The starting design is a nanobody modelled against a mostly helical site on the Bacteroidales ECF RNA polymerase sigma factor SigW.

Target sequence: MLTEDLNIENQQQVWDRFREGDDTAYSLIYKEYAHVMFSFGMRFTTDRELVKDCIQDIFVKLYSKRQQLNSTGSIKFYLLVAMKNELFNIFRKNITFYSIHTMEYDLASDTQLEDKLISDEESIERNNMISQILEILTPRQREVIYYRYIEELSFAEIEQLMQINVQSIQNLIQRSIKKVREKFPDYVLYTLFPIIFQ

Starting design: QVQLQESGGGLVQAGGSLRLSCAASGTTDDIWLMGWYRQAPGKEREFVATIDTGGSTDYADSVKGRFTISRDNAKNTVYLQMNSLKPEDTAVYYCAVLKIPPFGGRTPEVYWGQGTQVTVSS

The two are predicted to dock like this:
């Protein structure tokens, strides 16, 4: 059987094949999105094993419930929602375990570099630059910029992930882009966020 | 850094009502979850209720139907309306907030208030 690549144009077809029991489609979805889910999960915690366990649990649940799932045109968005929900549910259940400021990491310097080492040098440089830009932003600005320009989600999708209305999203983006323009040369914006200039 | 200011505790007869408030100040942008926990003498701190930024709530079984949590995101304030109070509800009630600093590469952070005493007499 020929190996198939997952792309934007065939996402719904691959998702529907998976829902109908096609194990090749299931494996393709995992292959395509596990790294995106890992990188995303590591935005909320330093616990790598927790993030890996969440990804595994999500895929086990998807497989067991596949016939009950709705169709989707965006597998990535579905999996990012699932990842955020699973992680945040774990954080909620363990609130008494966390103490005030147990540790602060610059995940952009340590964990990002580990994730990048499973990819090529261009990915390392790109992710390093993204981390520098994210450091100048507030947490909400970081999140909206990540969703809009790195994961290229729609405003409706971002609204669901962040639980804020479209106007607030637009305002956050405008303020975020202004900060980036003040601190970084314009070629950085053209390189990392080409959608801004379309 | 988050600072929590609790209010509303006190002494009340069984069957009565109290309303607790907790206002968060400081770096509040990434507070995701706000909630209430309680600790009776000689017992471990136990979950009472939580509410997230989207308004989704969770309650301990022992308080369902009697307690209502709500939150004002603009004021960063969480409330606990406690109705039909029982002597078993007697405890120090602690406000808690969970910050998840997204895209900051940090462990989730929990902040606790000093607690407010609720005493329910028979």
């Amino acid at each position: 059987m020929l190996t198939e690549d997952l792309n934007i144009e065939n996402q719904q077809q691959v998702w529907d094949r998976f829902r109908e029991g096609d194990d090749t489609a299931y494996s393709l979805i995992y292959k395509e999105y596990a790294h995106v889910m890992f990188s995303f999960g590591m935005r909320f915690t330093t616990d790598r094993e927790l993030v890996k366990d969440c990804i595994q649990d999500i895929f086990v649940k998807l497989y067991s419930k596949r016939q009950q799932l709705n169709s989707t045109g965006s597998i990535k968005f579905y999996l990012l929602v699932a990842m955020k929900n699973e992680l945040f549910n774990i954080f909620r259940k363990n609130i008494t375990f966390y103490s005030i400021h147990t540790m602060e990491y610059d995940l952009a310097s340590d964990t990002q570099l580990e994730d990048k080492l499973i990819s090529d040098e261009e990915s390392i440089e790109r992710n390093n630059m993204i981390s520098q830009i994210l450091e100048i932003l507030t947490p909400r600005q970081r999140e909206v910029i990540y969703y809009r320009y790195i994961e290229e989600l729609s405003f409706a999708e971002i609204e669901q992930l962040m639980q804020i209305n479209v106007q607030s999203i637009q305002n956050l983006i405008q303020r975020s882009i202004k900060k980036v323009r003040e601190k970084f040369p314009d070629y950085v914006l053209y390189t990392l966020f080409p959608i801004i200039f379309q | 850094q988050v600072q929590l200011q609790e209010s509303g505790g006190g002494l009340v007869q069984a069957g009565g009502s109290l309303r607790l408030s907790c206002a968060a100040s400081g770096t509040t942008d990434d507070i995701w979850l706000m909630g209430w926990y309680r600790q009776a003498p000689g017992k471990e701190r136990e979950f009472v209720a939580t509410i997230d930024t989207g308004g989704s709530t969770d309650y301990a079984d022992s308080v369902k139907g009697r307690f209502t949590i709500s939150r004002d995101n603009a004021k960063n304030t969480v409330y606990l309306q406690m109705n039909s109070l029982k002597p078993e509800d007697t405890a120090v009630y602690y406000c808690a907030v969970l910050k998840i600093p997204p895209f900051g590469g940090r462990t989730p952070e929990v902040y606790w208030g000093q607690g407010t005493q609720v005493t329910v007499s028979s």

Numbering is sequential along each chain, not by an antibody scheme. CDR3 makes most of the contacts: binder I100 rests against target F44, F88 and F91, while binder F103 forms a backbone hydrogen bond with target R43. From CDR1, W32 and L33 lean on target R92. All structures and outcomes here are computed rather than measured, and reflect how a predicted interface is rated. Each mutant is built on the baseline, the best design so far, and compared with it.

Binder G105 grazes target M42, R43 and T46, and binder P108 lies against target T45 and F91. Can G to L at position 105, with P to Q at position 108, be regarded as beneficial? No, the pair is predicted to be highly detrimental. The mutant cannot be placed reliably, so contacts offer no explanation.

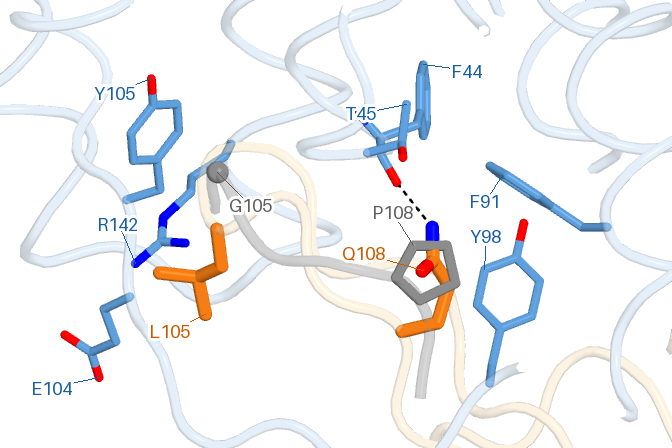
G to L at position 105 and P to Q at position 108 near target T45 and F91, with old side chains gray, new ones orange and target residues blue. In every panel, a dashed line is a polar contact in that particular model; only those that persist from model to model count as bonds in the text.

Binder I100 meets the three target phenylalanines, while binder R106 skims target F44, T45 and T46. How would you describe the impact of I to V at position 100 with R to G at position 106? Negligible, the prediction suggests, and the baseline stays. Valine reaches the same rings, which may explain the tolerance, although binder D30 leaves target P139.

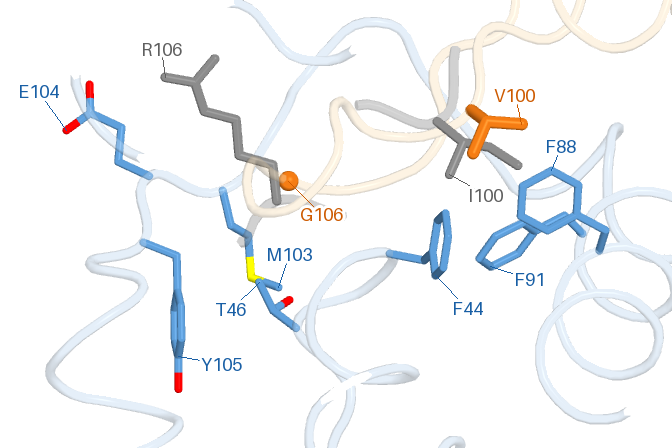
I to V at position 100 and R to G at position 106, with target F44, T46, F88 and F91.

Binder P102 touches target F44, P139 and E143, and binder P108 touches target T45 and F91. True or false: P to L at position 102, with P to Y at position 108, changes binding very little? False; predicted binding deteriorates sharply. No dependable pose emerges. Both mutants replacing P108 fare badly, hinting that it shapes the loop, but neither isolates it.

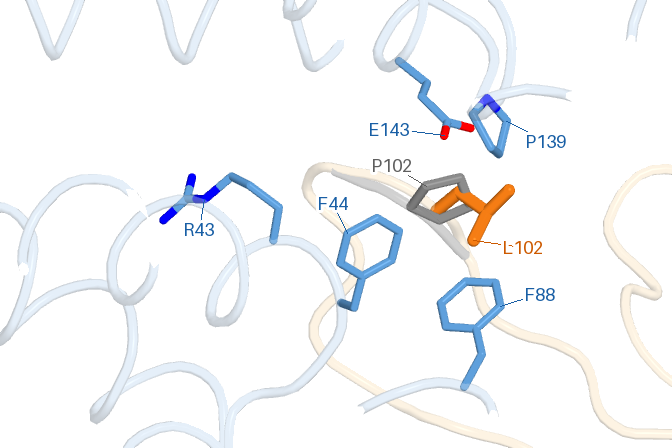
P to L at position 102, with target F44, P139 and E143.

Binder E109 has no consistent target partner. Is the binder improved by E to I at position 109? It appears not; predicted binding hardly changes, and the edit is dropped. Isoleucine reaches target M103 and E104, and binder T50 and R106 gain contacts, but binder W112 leaves target T96, perhaps offsetting those gains.

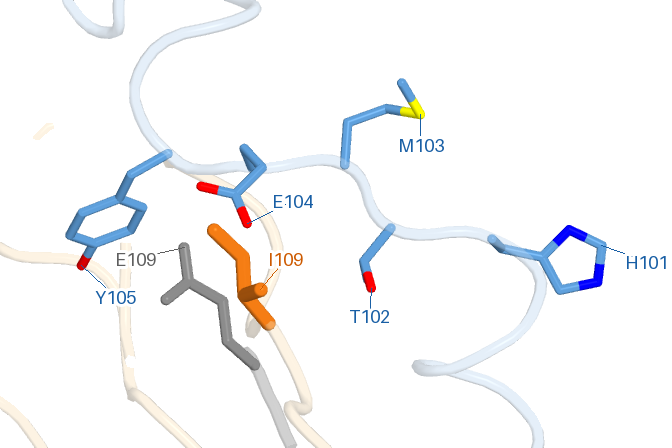
E to I at position 109, with target M103 and E104.

Binder P102 still sits against target F44, P139 and E143. Verdict on P to I at position 102? Beneficial in the prediction, and this becomes the baseline. Isoleucine keeps touching target F44 and E143, its backbone hydrogen-bonds to target R142, and binder V110 reaches target S99. Removing proline's ring may free the backbone to make that bond.

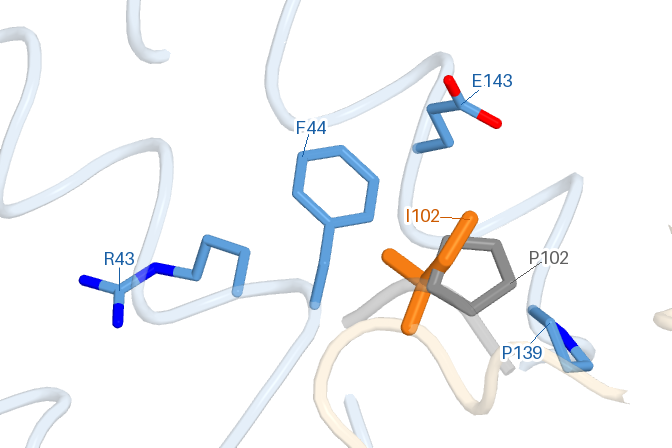
P to I at position 102, with target F44, P139 and E143.

Binder G105 now brushes target T46, Y105 and D110. Before G to N at position 105 goes on the order sheet, does it hurt binding? No, it is predicted to be essentially neutral, and glycine stays. Asparagine only grazes target T46, apparently adding little.

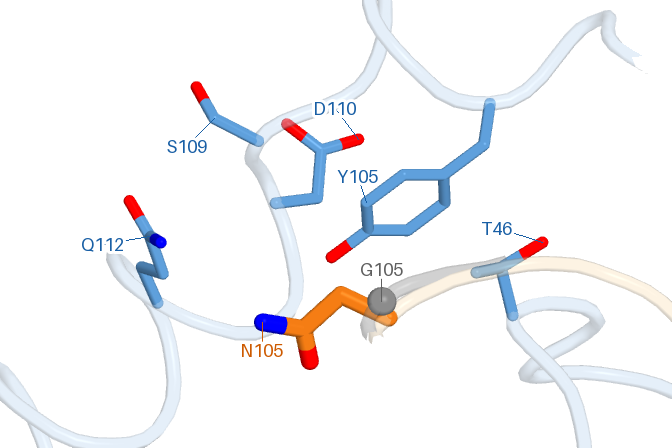
G to N at position 105, with target T46, Y105 and D110.

Binder F103 nestles against target R43, R142 and Y146, while binder G105 makes only glancing contacts. Can F to Y at position 103, with G to R at position 105, be considered beneficial? No, it is computed to be detrimental. Tyrosine preserves the packing and backbone bond, and arginine skims target T46, N128 and S131. These contacts do not explain the loss.

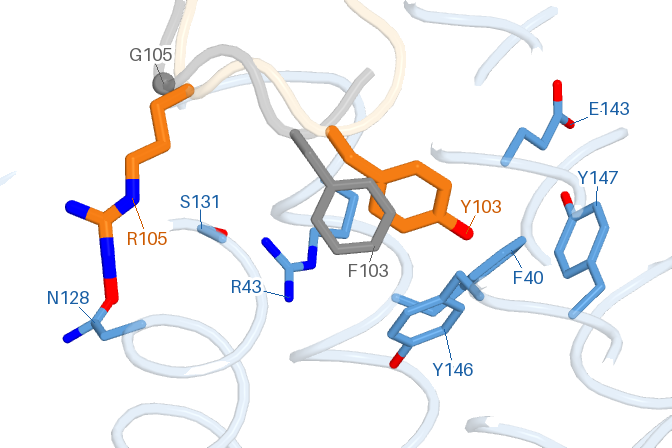
F to Y at position 103 and G to R at position 105, with target R43, N128, S131 and Y146.

In this baseline, D52 in binder CDR2 forms a salt bridge with target R92. How would you describe the impact of D to N at position 52? Negative, according to the model. Asparagine holds no steady contact, and binder D58 takes up a bridge to R92. Losing a negative charge near this arginine probably accounts for the cost.

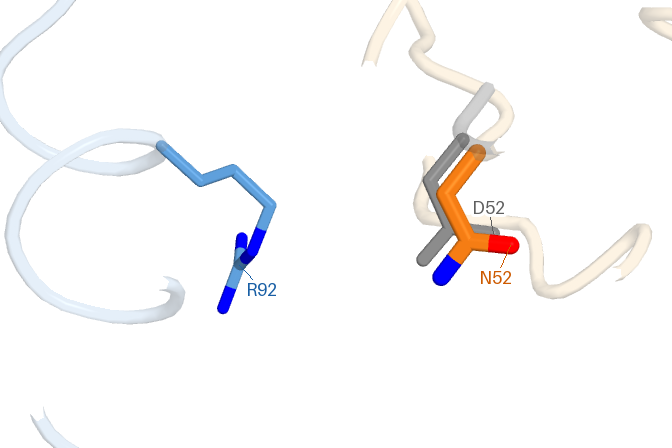
D to N at position 52, with target R92.

Nearby, binder T50 hydrogen-bonds to target R92. True or false: T to R at position 50 makes little difference? False; modelled binding deteriorates. The new arginine lies against R92 and bonds to its backbone, and binder D58 gains a salt bridge to R92. Repulsion between the two arginines likely outweighs these gains.

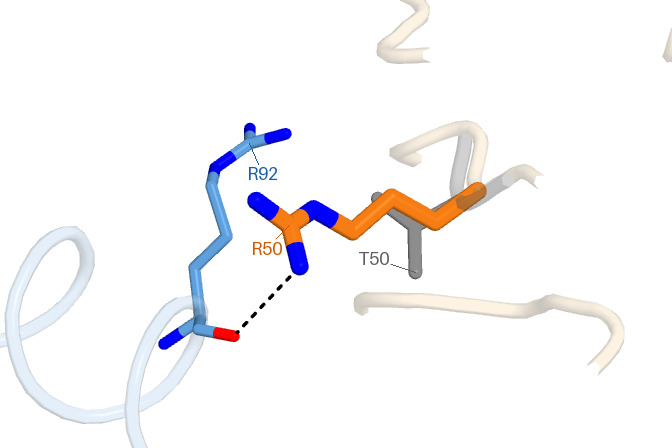
T to R at position 50, with target R92.

Binder L33 rests on target R92, and binder G105 lightly touches target T46, Y105 and D110. Is the binder improved by L to Q at position 33 with G to K at position 105? It appears not; predicted binding worsens greatly. Glutamine still meets R92, and lysine brushes target E104, Y105, D106 and E135. The contacts reveal no clear cause, and either edit could be responsible.

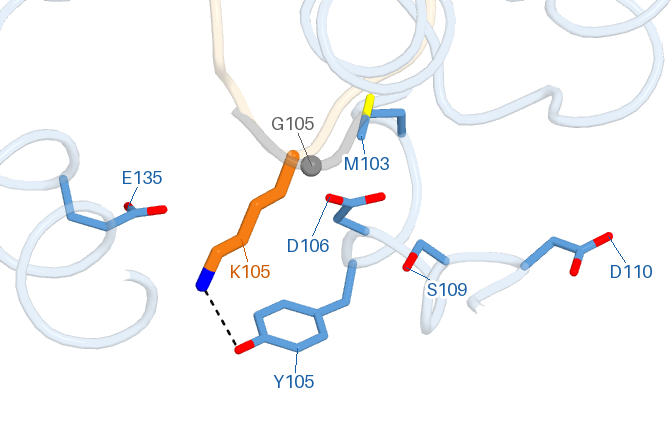
G to K at position 105, with target Y105, D106 and E135.

Binder E109 remains without a steady partner. Verdict on E to P at position 109? Strongly detrimental in the prediction, with no trustworthy placement on the target. Since isoleucine is tolerated here in the earlier baseline, proline's backbone constraint is a likelier cause than the lost charge.

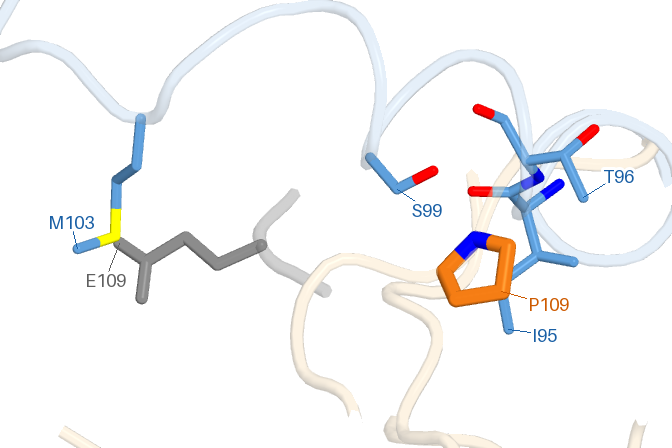
E to P at position 109, laid onto the earlier design's pose, with target I95, S99 and M103.

Binder T107 now only grazes target T45 and T46, while binder V110 contacts target I95, Y98 and S99. Before we order T to D at position 107 with V to S at position 110, does the pair hurt binding? No, it is predicted to help, and both edits enter the baseline. Aspartate hydrogen-bonds to target T45 and T46, including the T46 backbone, and rests on target Y98. Serine bonds to the backbone of target I95, which binder W112 now touches too. Better polar pairing is a plausible reason, though neither edit is tested alone.

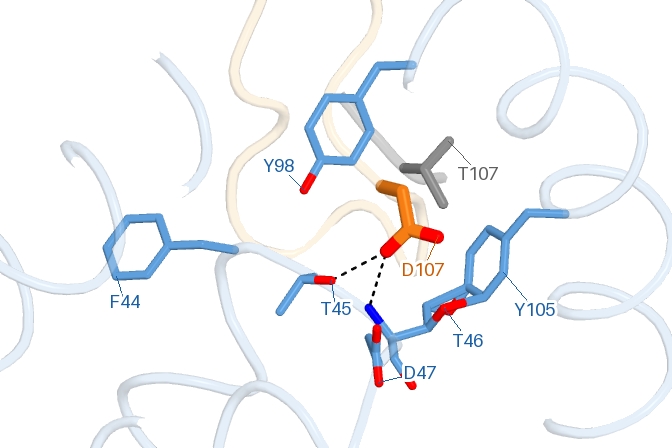
T to D at position 107, with target T45, T46 and Y98.

Binder D107 holds those threonines, and binder I100 sits against target F44, F88 and F91. Can I to H at position 100, with D to Q at position 107, be called beneficial? No, the predicted harm is large. The pose shifts, histidine retains only F88, and binder I102 loses target F44 and R142. Glutamine bonds to both threonines but misses the T46 backbone. Poorer hydrophobic packing, weaker hydrogen bonding or both may be responsible.

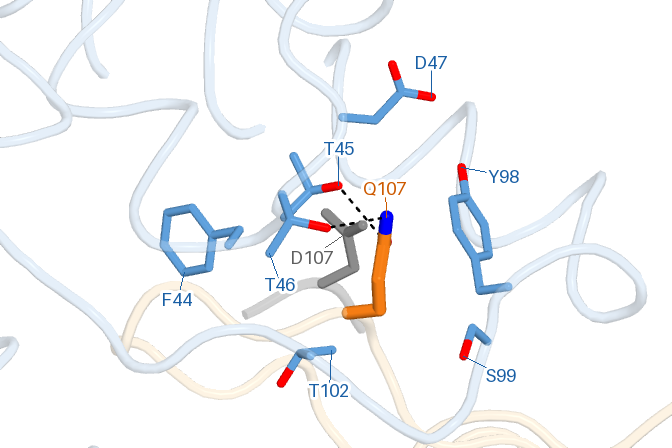
D to Q at position 107, with target T45, T46 and Y98.

Binder D58 now forms a salt bridge with target R92, and binder I100 contacts its usual phenylalanines. What is the impact of D to H at position 58 with I to W at position 100? Negative, the model suggests. Histidine touches R92 without the bridge. Tryptophan meets all three rings and bonds to the target F44 backbone, but the pose shifts: binder F103 gains contacts while binder I102 loses target R142 and E143. Either the lost charge or the added bulk could explain the decline.

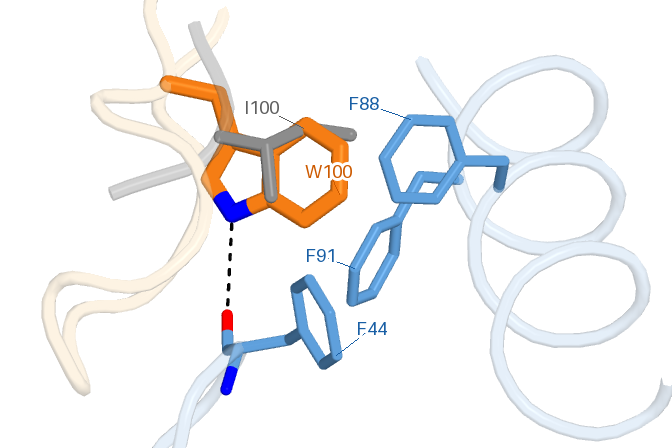
I to W at position 100, with target F44, F88 and F91.

Binder P101 skims target R43 and F44. True or false: P to A at position 101 changes binding very little? True, as predicted, so the baseline stands. Alanine brushes only R43, suggesting the ring contributes little. Elsewhere, binder P108 loses a backbone bond to target T102, while binder E109 escapes the like charge of target D106.

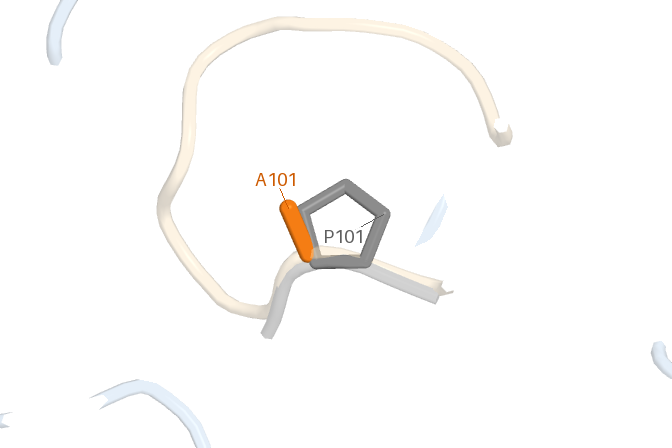
P to A at position 101, with no target residue near enough to draw.

The best design carries P to I at position 102, T to D at position 107 and V to S at position 110. It is predicted to bind far better than the start, with a confidently modelled interface.

Final design: QVQLQESGGGLVQAGGSLRLSCAASGTTDDIWLMGWYRQAPGKEREFVATIDTGGSTDYADSVKGRFTISRDNAKNTVYLQMNSLKPEDTAVYYCAVLKIPIFGGRDPESYWGQGTQVTVSS

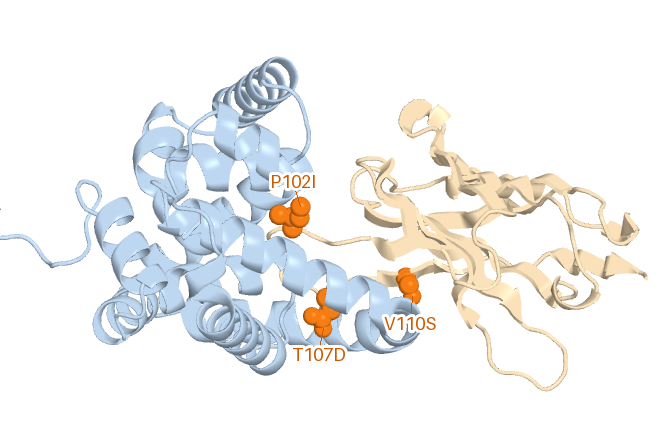
The whole final complex, with the target pale blue, the binder pale orange and side chains differing from the start as orange spheres.

Against this target, the predictions favor a hydrophobic CDR3 secured by hydrogen bonds. Binder position 100 suits isoleucine or valine against target F44, F88 and F91. Isoleucine is preferred to proline at 102, beside binder F103, which lies against target R43, R142 and Y146. Binder D107 and S110 are favored as a pair, offering short polar side chains to target T45, T46 and the I95 backbone. Around target R92, the favored design keeps binder W32 and L33 for packing and D52 and D58 for negative charge.

The predictions disfavor arginine at binder position 50, asparagine at 52 and proline at 109. Replacing binder P108 or L33, or placing histidine or tryptophan at 100, also looks risky, though that evidence comes only from paired edits.